Q: How does an antibody hold a largely helical surface where greasy side chains lie among charged and polar ones? It has to cover the former while leaving the latter with partners or water. That is the problem posed by this site on proteasome assembly chaperone 3 from Mucorales.

The target is: MASTDEQVQFPLTNKQAACDIDGVHTEVLVTGFADKIFIVVTQFGRIGSLIRTTVDIAPHLATNPSSVPTTSQFLFGESSGPQSDLYMLYASSIAQAVAAMNPHEKRPILLGIALKPLDEMAEQRKVFNKVIDKVMACPVW

The starting Fv is: VH: QITLKESGPTLVKPTQTLTLTCTFSGFSVDDSGVAVSWIRQPPGKALEWLALIASNGLTANNPSLKSRLTVTKDTSKNQVVLTMTNMDPVDTATYYCARRVIGQIKTYWGQGTLVTVSS VL: DIQMTQSPSSLSTSVGDRVTITCRASQGIKKYLAWYQQKPGKAPKLLIYEASKLQSGVASRFSGSGSGTDFTFTISSLQPEDVATYFCQQFNVFSMTFGQGTKLEIK

Structure prediction before any mutation:
Amino acid sequence: MASTDEQVQFPLTNKQAACDIDGVHTEVLVTGFADKIFIVVTQFGRIGSLIRTTVDIAPHLATNPSSVPTTSQFLFGESSGPQSDLYMLYASSIAQAVAAMNPHEKRPILLGIALKPLDEMAEQRKVFNKVIDKVMACPVW
Amino acid sequence: QITLKESGPTLVKPTQTLTLTCTFSGFSVDDSGVAVSWIRQPPGKALEWLALIASNGLTANNPSLKSRLTVTKDTSKNQVVLTMTNMDPVDTATYYCARRVIGQIKTYWGQGTLVTVSS
Amino acid sequence: DIQMTQSPSSLSTSVGDRVTITCRASQGIKKYLAWYQQKPGKAPKLLIYEASKLQSGVASRFSGSGSGTDFTFTISSLQPEDVATYFCQQFNVFSMTFGQGTKLEIK
């Protein structure tokens, strides 16, 4: 056994938060892997839908990193209907926010998301903004 | 009150580029989850979806139109712009813009503008 | 791509009659289907959403049913002001697909 127990290993960076968003218990988990960023946002205690998102242009080469084009693909869960459309918007917006914070971040983002459906635009917009803020308060990028 | 209005040329010659503007009030295109779509209807025919631009800049185009479509937004003017290249007489239609909220199914339509493509 | 097949293409019937229009999706779309009314020179007006939910301000004689691939739109008692073309529409990720339309006339 060598005395090199302090040898470099790829650290897993985990950050998590739990909060109430408009009275709904919400959990955010963010894990940095060497080759991807894994994010879970749930109000039901489960992953729900899983979406893989990549940026189409290296953000440090983009005119505006916060508006970089993204490509998303559902990997698991419901992939059609209004709620799934909203999850796609979350996935794209999180990827853009990450690119704006670190334009050299190249890892794809895996988003697991399960949120309470909302009928009112103002309430939906408020929850959207609060969820994005919570994810961005857990940076691993 | 949400309103949308399409504006642009009513007559276009074949091969020219069409530029249509959707001007709206009662919402901002940058409001989270808001999207503006373009839809057309040839005389006597079915509605055909063309393109969408969302609040975060995400766009989607009807793949059958071979990338002839570009959609952009100008938040300071409360406008969305559709550009369609290489117009042909078969593109004669009434063009609508419509507001959606992603995650919801209700759609608010403009009144439409007829674009005729002829020599 | 999901295709919507609507029937009939036209229908002529009398005031007070029950009207039935159908849409069939080429793939399952659960309940994510809407019905529109369009009068000449006007934009489409939403009547029914989520296959069966009545839009606010729409008369109760209009109804919808179905899920999956087969959907039905009904006018329980036709009125003169119901002369229009009726379309079904499905929602897909950021896109819209429309039925061919049913032209409804009164004899």

A: Every structure and outcome here is computed by a prediction model, with no binding measurements behind it. Numbering is sequential along each chain. Binder residues are marked heavy or light, and all others belong to the target.

Q: Does heavy N56S bring about stronger binding than the starting design has?

A: No, predicted binding weakens greatly. Heavy Asn56, in CDR-H2, hydrogen-bonds to Ser92 and Ser93 and lies against Gln96, with a backbone hydrogen bond there too. The serine design cannot be placed reliably, so its contacts are unknown. Serine may be too short to span that polar patch.

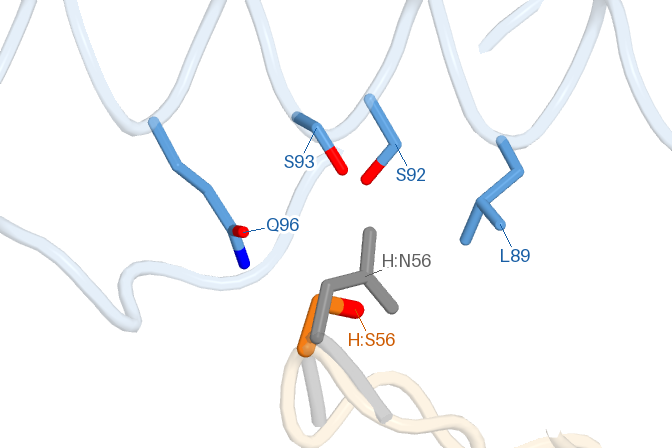
Heavy N56S is overlaid on the earlier pose near Ser92, Ser93 and Gln96, with the old side chain gray, the new one orange and target residues blue. Each close-up shows one of several predicted models, with close polar atoms joined by dashes; the text counts only contacts that most of the models share.

Q: Does heavy I102H improve binding, or is it a liability?

A: It's a severe predicted liability. Heavy Ile102, in CDR-H3, rests against Asp85, Leu86 and Leu89. Histidine yields no trustworthy arrangement of the complex, plausibly because a flat, polar ring suits those leucines poorly.

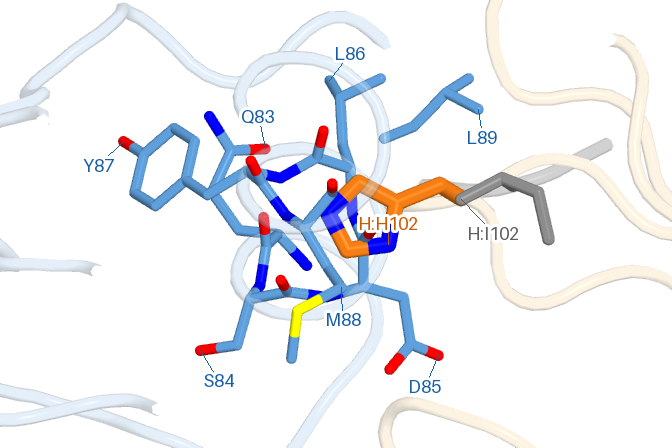
Heavy I102H is overlaid on the earlier pose beside Asp85, Leu86 and Leu89.

Q: If the heavy G33L design were made, would it lose grip on the target?

A: No, its predicted grip tightens greatly. Heavy Gly33, in CDR-H1, only grazes Leu89. Leucine reaches Leu86, Leu89, Gln124, Arg125 and Phe128, apparently filling a mostly nonpolar hollow. Although heavy Ile102 loses a backbone hydrogen bond to Gln124, this becomes the working design, on which further substitutions are made.

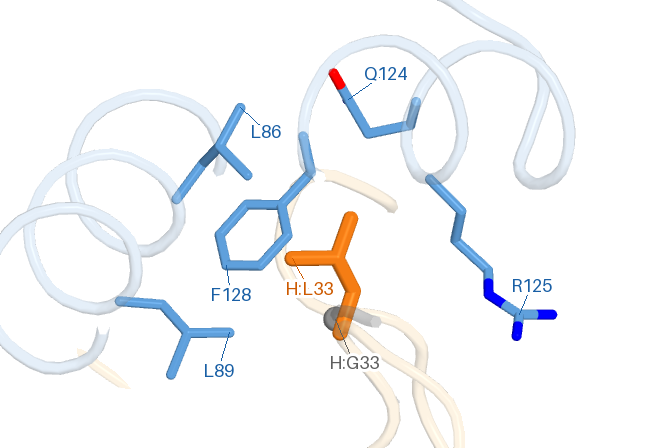
Heavy G33L is shown among Leu86, Leu89, Gln124, Arg125 and Phe128.

Q: Weaker or stronger: the binder with heavy L33H?

A: Neither, as modelled. Histidine keeps Leu89, Arg125 and Phe128 but gives up Leu86 and Gln124. New backbone hydrogen bonds, from heavy Gly103 to Gln124 and light Phe91 to Gly81, may compensate. Leucine stays.

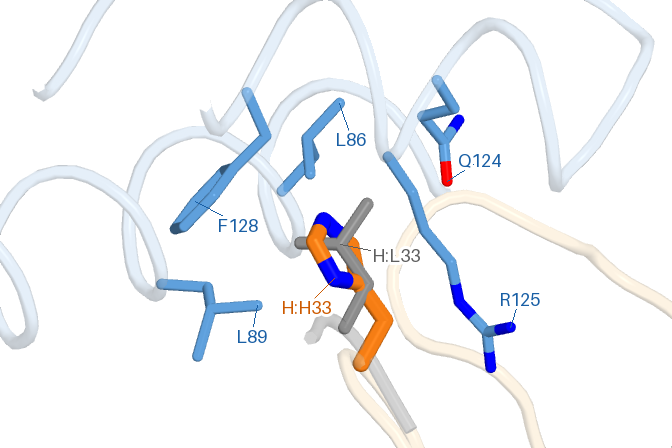
Heavy L33H is shown with Leu89, Arg125 and Phe128.

Q: Does light N92S make this a weaker binder?

A: Not weaker, just about equivalent in the prediction. Light Asn92, in CDR-L3, only brushes Ser80 and Asp85, and serine still brushes Asp85, so little seems at stake. The substitution is not kept.

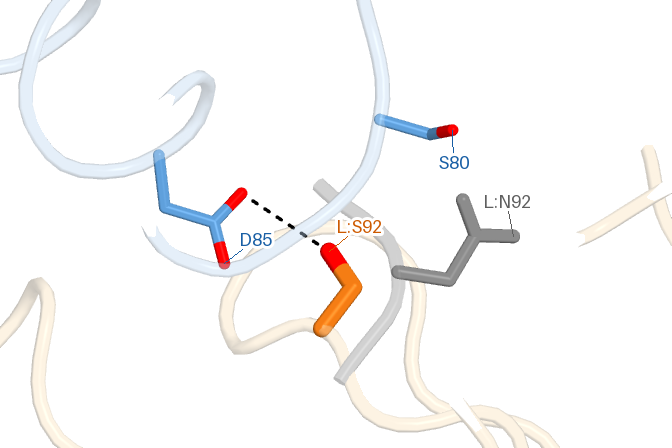
Light N92S is shown near Ser80 and Asp85.

Q: Does light V93L improve affinity?

A: Yes, predicted affinity improves. Light Val93 makes a backbone hydrogen bond to Asp85. Leucine preserves it and also reaches Phe74, so the longer side chain probably buries more nonpolar surface. It joins the working design.

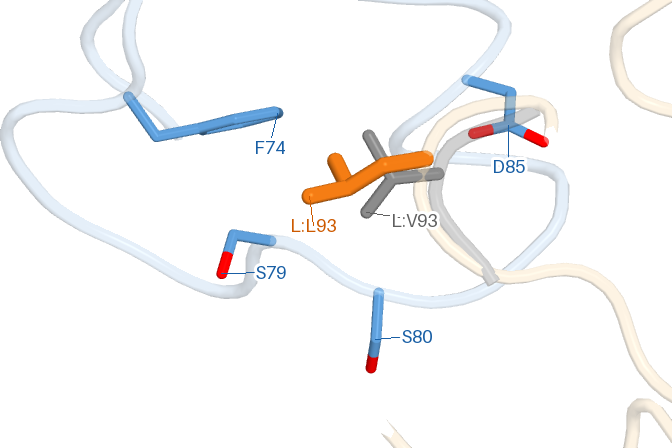
Light V93L is shown with Phe74, Ser79, Ser80 and Asp85.

Q: Does heavy S32P give stronger binding than the working design?

A: No, computed binding roughly matches it. Heavy Ser32 touches Phe128 and hydrogen-bonds to Asn129. Proline exchanges that bond for packing against Arg125, while heavy Leu33 slips off Leu86 and Leu89. Gains and losses seem to cancel, and serine stays.

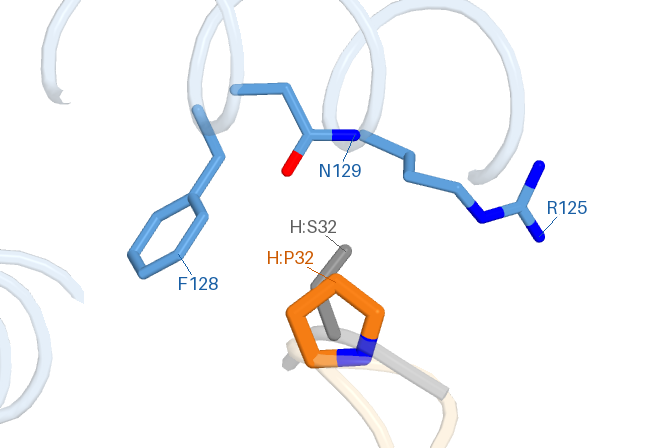
Heavy S32P is shown beside Arg125, Phe128 and Asn129.

Q: Is heavy Y108R an improvement or a liability?

A: Neither; it's predicted to be neutral. At this CDR-H3 position neither residue makes lasting contact with the target, so the added charge has no evident partner there. Tyrosine is retained.

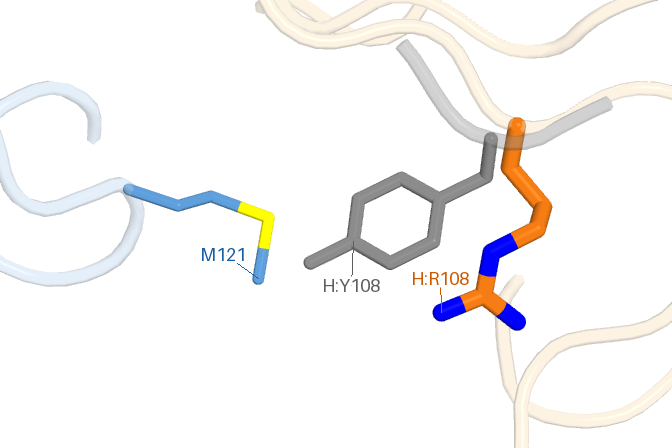
Heavy Y108R is shown with Met121.

Q: Would a design with light Q27G lose grip?

A: No, its modelled grip stays about the same. Light Gln27, in CDR-L1, has no persistent hold on the target, and neither does glycine. The working design is unchanged.

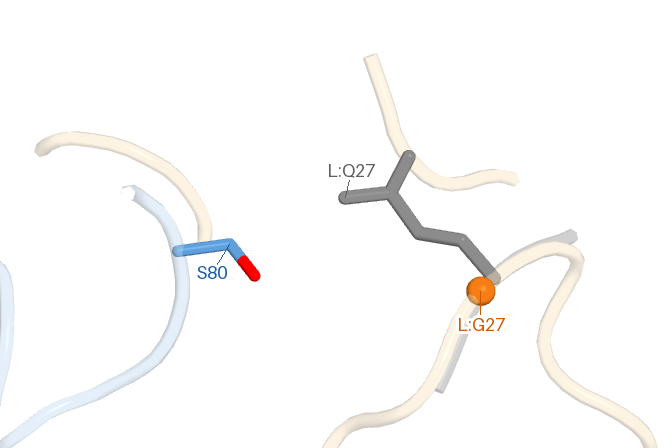
Light Q27G is shown with Ser80.

Q: Weaker or stronger with heavy L33Y?

A: Neither, by prediction. Tyrosine keeps Leu89, Arg125 and Phe128 and trades Leu86 and Gln124 for a hydrogen bond to Asn129. Elsewhere, heavy Gln104 gains a hydrogen bond to Gln124 while light Leu93 leaves Phe74. It looks like an even exchange, and leucine stays.

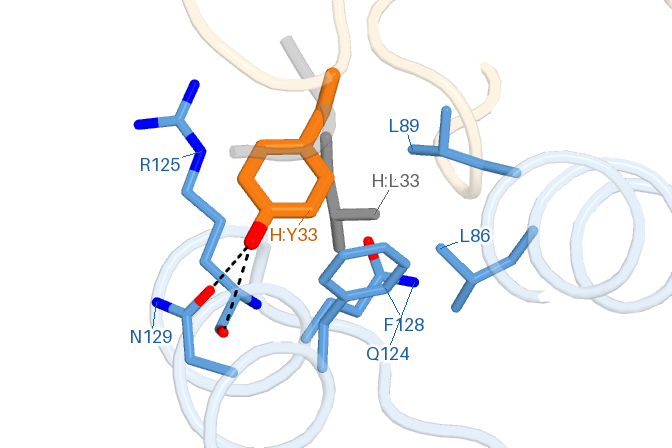
Heavy L33Y is shown among Leu89, Arg125, Phe128 and Asn129.

Q: Does light F94K make the binder weaker?

A: Yes, it is predicted to be weaker. Light Phe94 lies against Asp85 and Met88 and makes a backbone hydrogen bond to Asp85. Lysine could in principle pair with that aspartate, but it forms no stable contact. The ring's packing appears to matter, so phenylalanine stays.

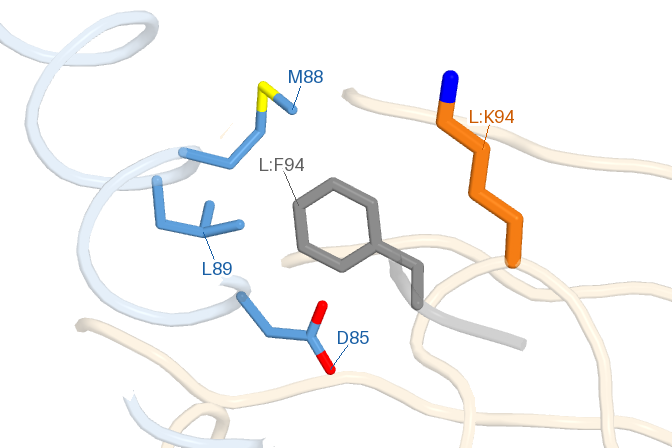
Light F94K is shown near Asp85, Met88 and Leu89.

Q: Can you tell me whether light F91Y improves affinity?

A: Computed affinity drops. Light Phe91 skims Gly81 and Asp85, whereas tyrosine settles against Pro82. Heavy Arg99 also comes near Arg125, which may be repulsive, but the contacts don't clearly explain the loss. The substitution is dropped.

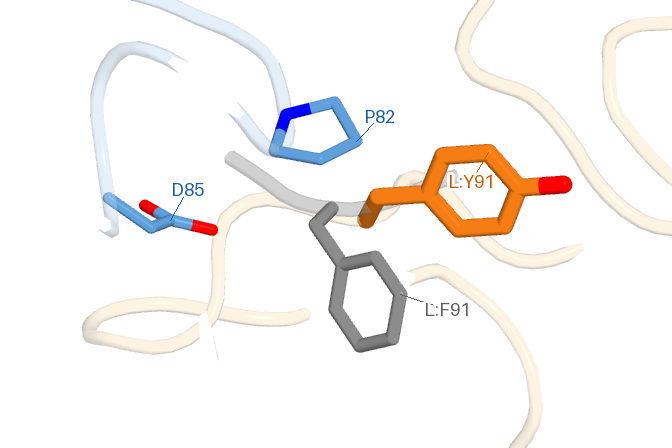
Light F91Y is shown beside Pro82 and Asp85.

Q: Does heavy S32L bring about stronger binding?

A: Yes, stronger binding is predicted. Leucine gives up serine's hydrogen bond to Asn129, keeps Phe128, and adds packing and a backbone hydrogen bond with Arg125. Heavy Leu58 also meets Ser92, and light Ile29 meets Ser80. These gains presumably outweigh the costs: heavy Asp31 loses its salt bridge to Arg125, heavy Arg99 approaches that same positive charge, and heavy Leu33 leaves Leu89. This becomes the working design.

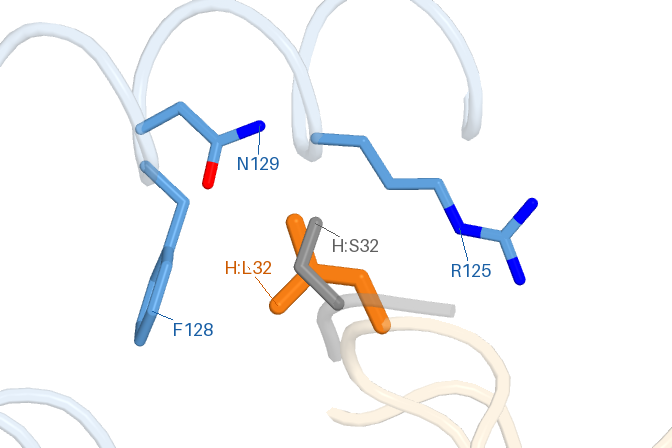
Heavy S32L is shown with Arg125, Phe128 and Asn129.

Q: On that background, does heavy L33Y improve binding, or is it a liability?

A: It's a large predicted liability. Tyrosine again lacks leucine's contacts with Leu86 and Gln124. It picks up Leu89 and hydrogen-bonds to the backbone of Arg125, with no bond to Asn129 this time. The same substitution is neutral beside heavy Ser32, so heavy Leu32 may leave the ring less room to adjust. Heavy Leu33 stays.

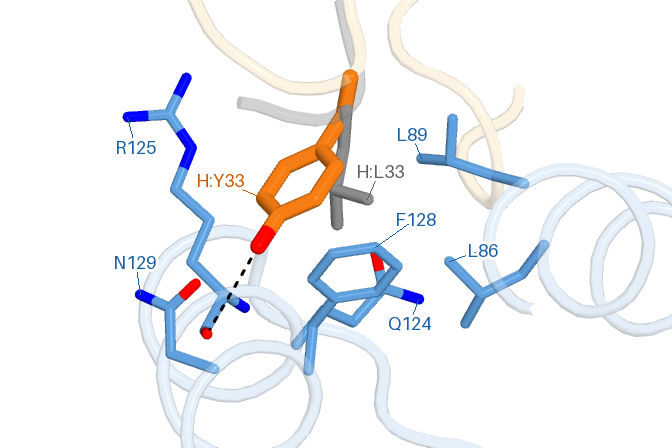
Heavy L33Y is shown among Leu86, Leu89, Gln124, Arg125 and Phe128.

Q: Would heavy A54I cost the binder some grip?

A: Yes, its grip is expected to loosen. Alanine and isoleucine alike only graze Leu89 from CDR-H2, but heavy Asn56 loses a hydrogen bond to Gln96, heavy Leu32 its backbone bond to Arg125, and heavy Leu33 its contact with Leu86. Despite some new packing elsewhere, the extra bulk seems to displace useful neighbours. Alanine stays.

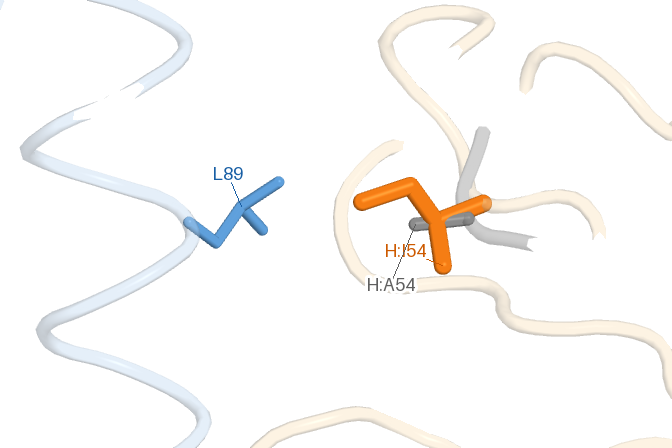
Heavy A54I is shown near Leu89.

Q: Weaker or stronger: the design with heavy L33M?

A: Weaker, as computed. Methionine keeps leucine's partners and adds Leu89 and Met121, while heavy Leu32 loses its backbone bond to Arg125 and heavy Leu58 leaves Ser92. The contacts alone don't settle why it fares worse, though immobilizing a flexible side chain may carry a cost. Leucine is retained.

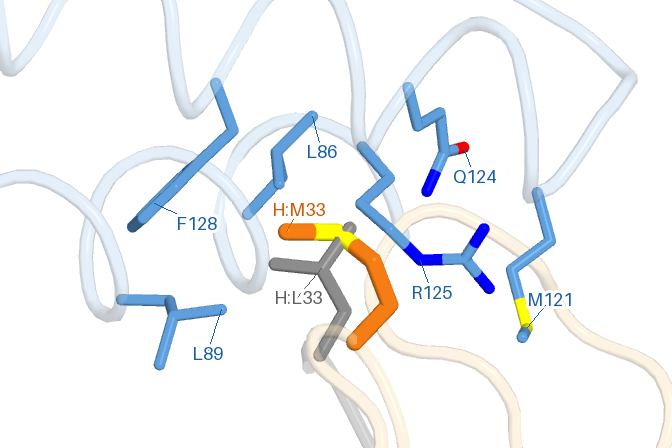
Heavy L33M is shown with Leu86, Leu89, Met121, Gln124, Arg125 and Phe128.

Q: Which design ranks highest overall?

A: The one combining heavy S32L + G33L with light V93L, which is predicted to bind far better than the start.

Its sequence is: VH: QITLKESGPTLVKPTQTLTLTCTFSGFSVDDLLVAVSWIRQPPGKALEWLALIASNGLTANNPSLKSRLTVTKDTSKNQVVLTMTNMDPVDTATYYCARRVIGQIKTYWGQGTLVTVSS VL: DIQMTQSPSSLSTSVGDRVTITCRASQGIKKYLAWYQQKPGKAPKLLIYEASKLQSGVASRFSGSGSGTDFTFTISSLQPEDVATYFCQQFNLFSMTFGQGTKLEIK

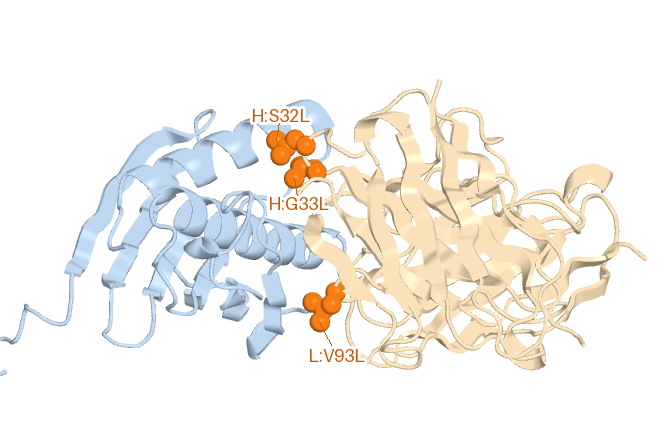
The whole final complex is shown with the target pale blue, the binder pale orange and the side chains that differ from the start as orange spheres.

Q: What does this target want from a binder?

A: The predictions favor nonpolar packing supported by well-placed polar groups. Heavy position 33 needs a side chain to fill the space by Leu86, Arg125 and Phe128. Leucine serves well; histidine and tyrosine match it beside heavy Ser32, but tyrosine and methionine fall behind beside the preferred heavy Leu32. Heavy Ile102 covers Leu86 and Leu89, light Leu93 reaches Phe74, and light Phe94 lies on Met88. Among polar groups, heavy Asn56 bonds to Ser92, Ser93 and Gln96, and heavy Arg100 pairs with Asp85, although no substitution tests that pair.

The predictions disfavor shortening heavy Asn56 to serine, putting histidine at heavy 102 or lysine at light 94, and enlarging heavy Ala54 or light Phe91. Substitutions at heavy 108, light 27 and light 92, which have little or no target contact, make no clear difference.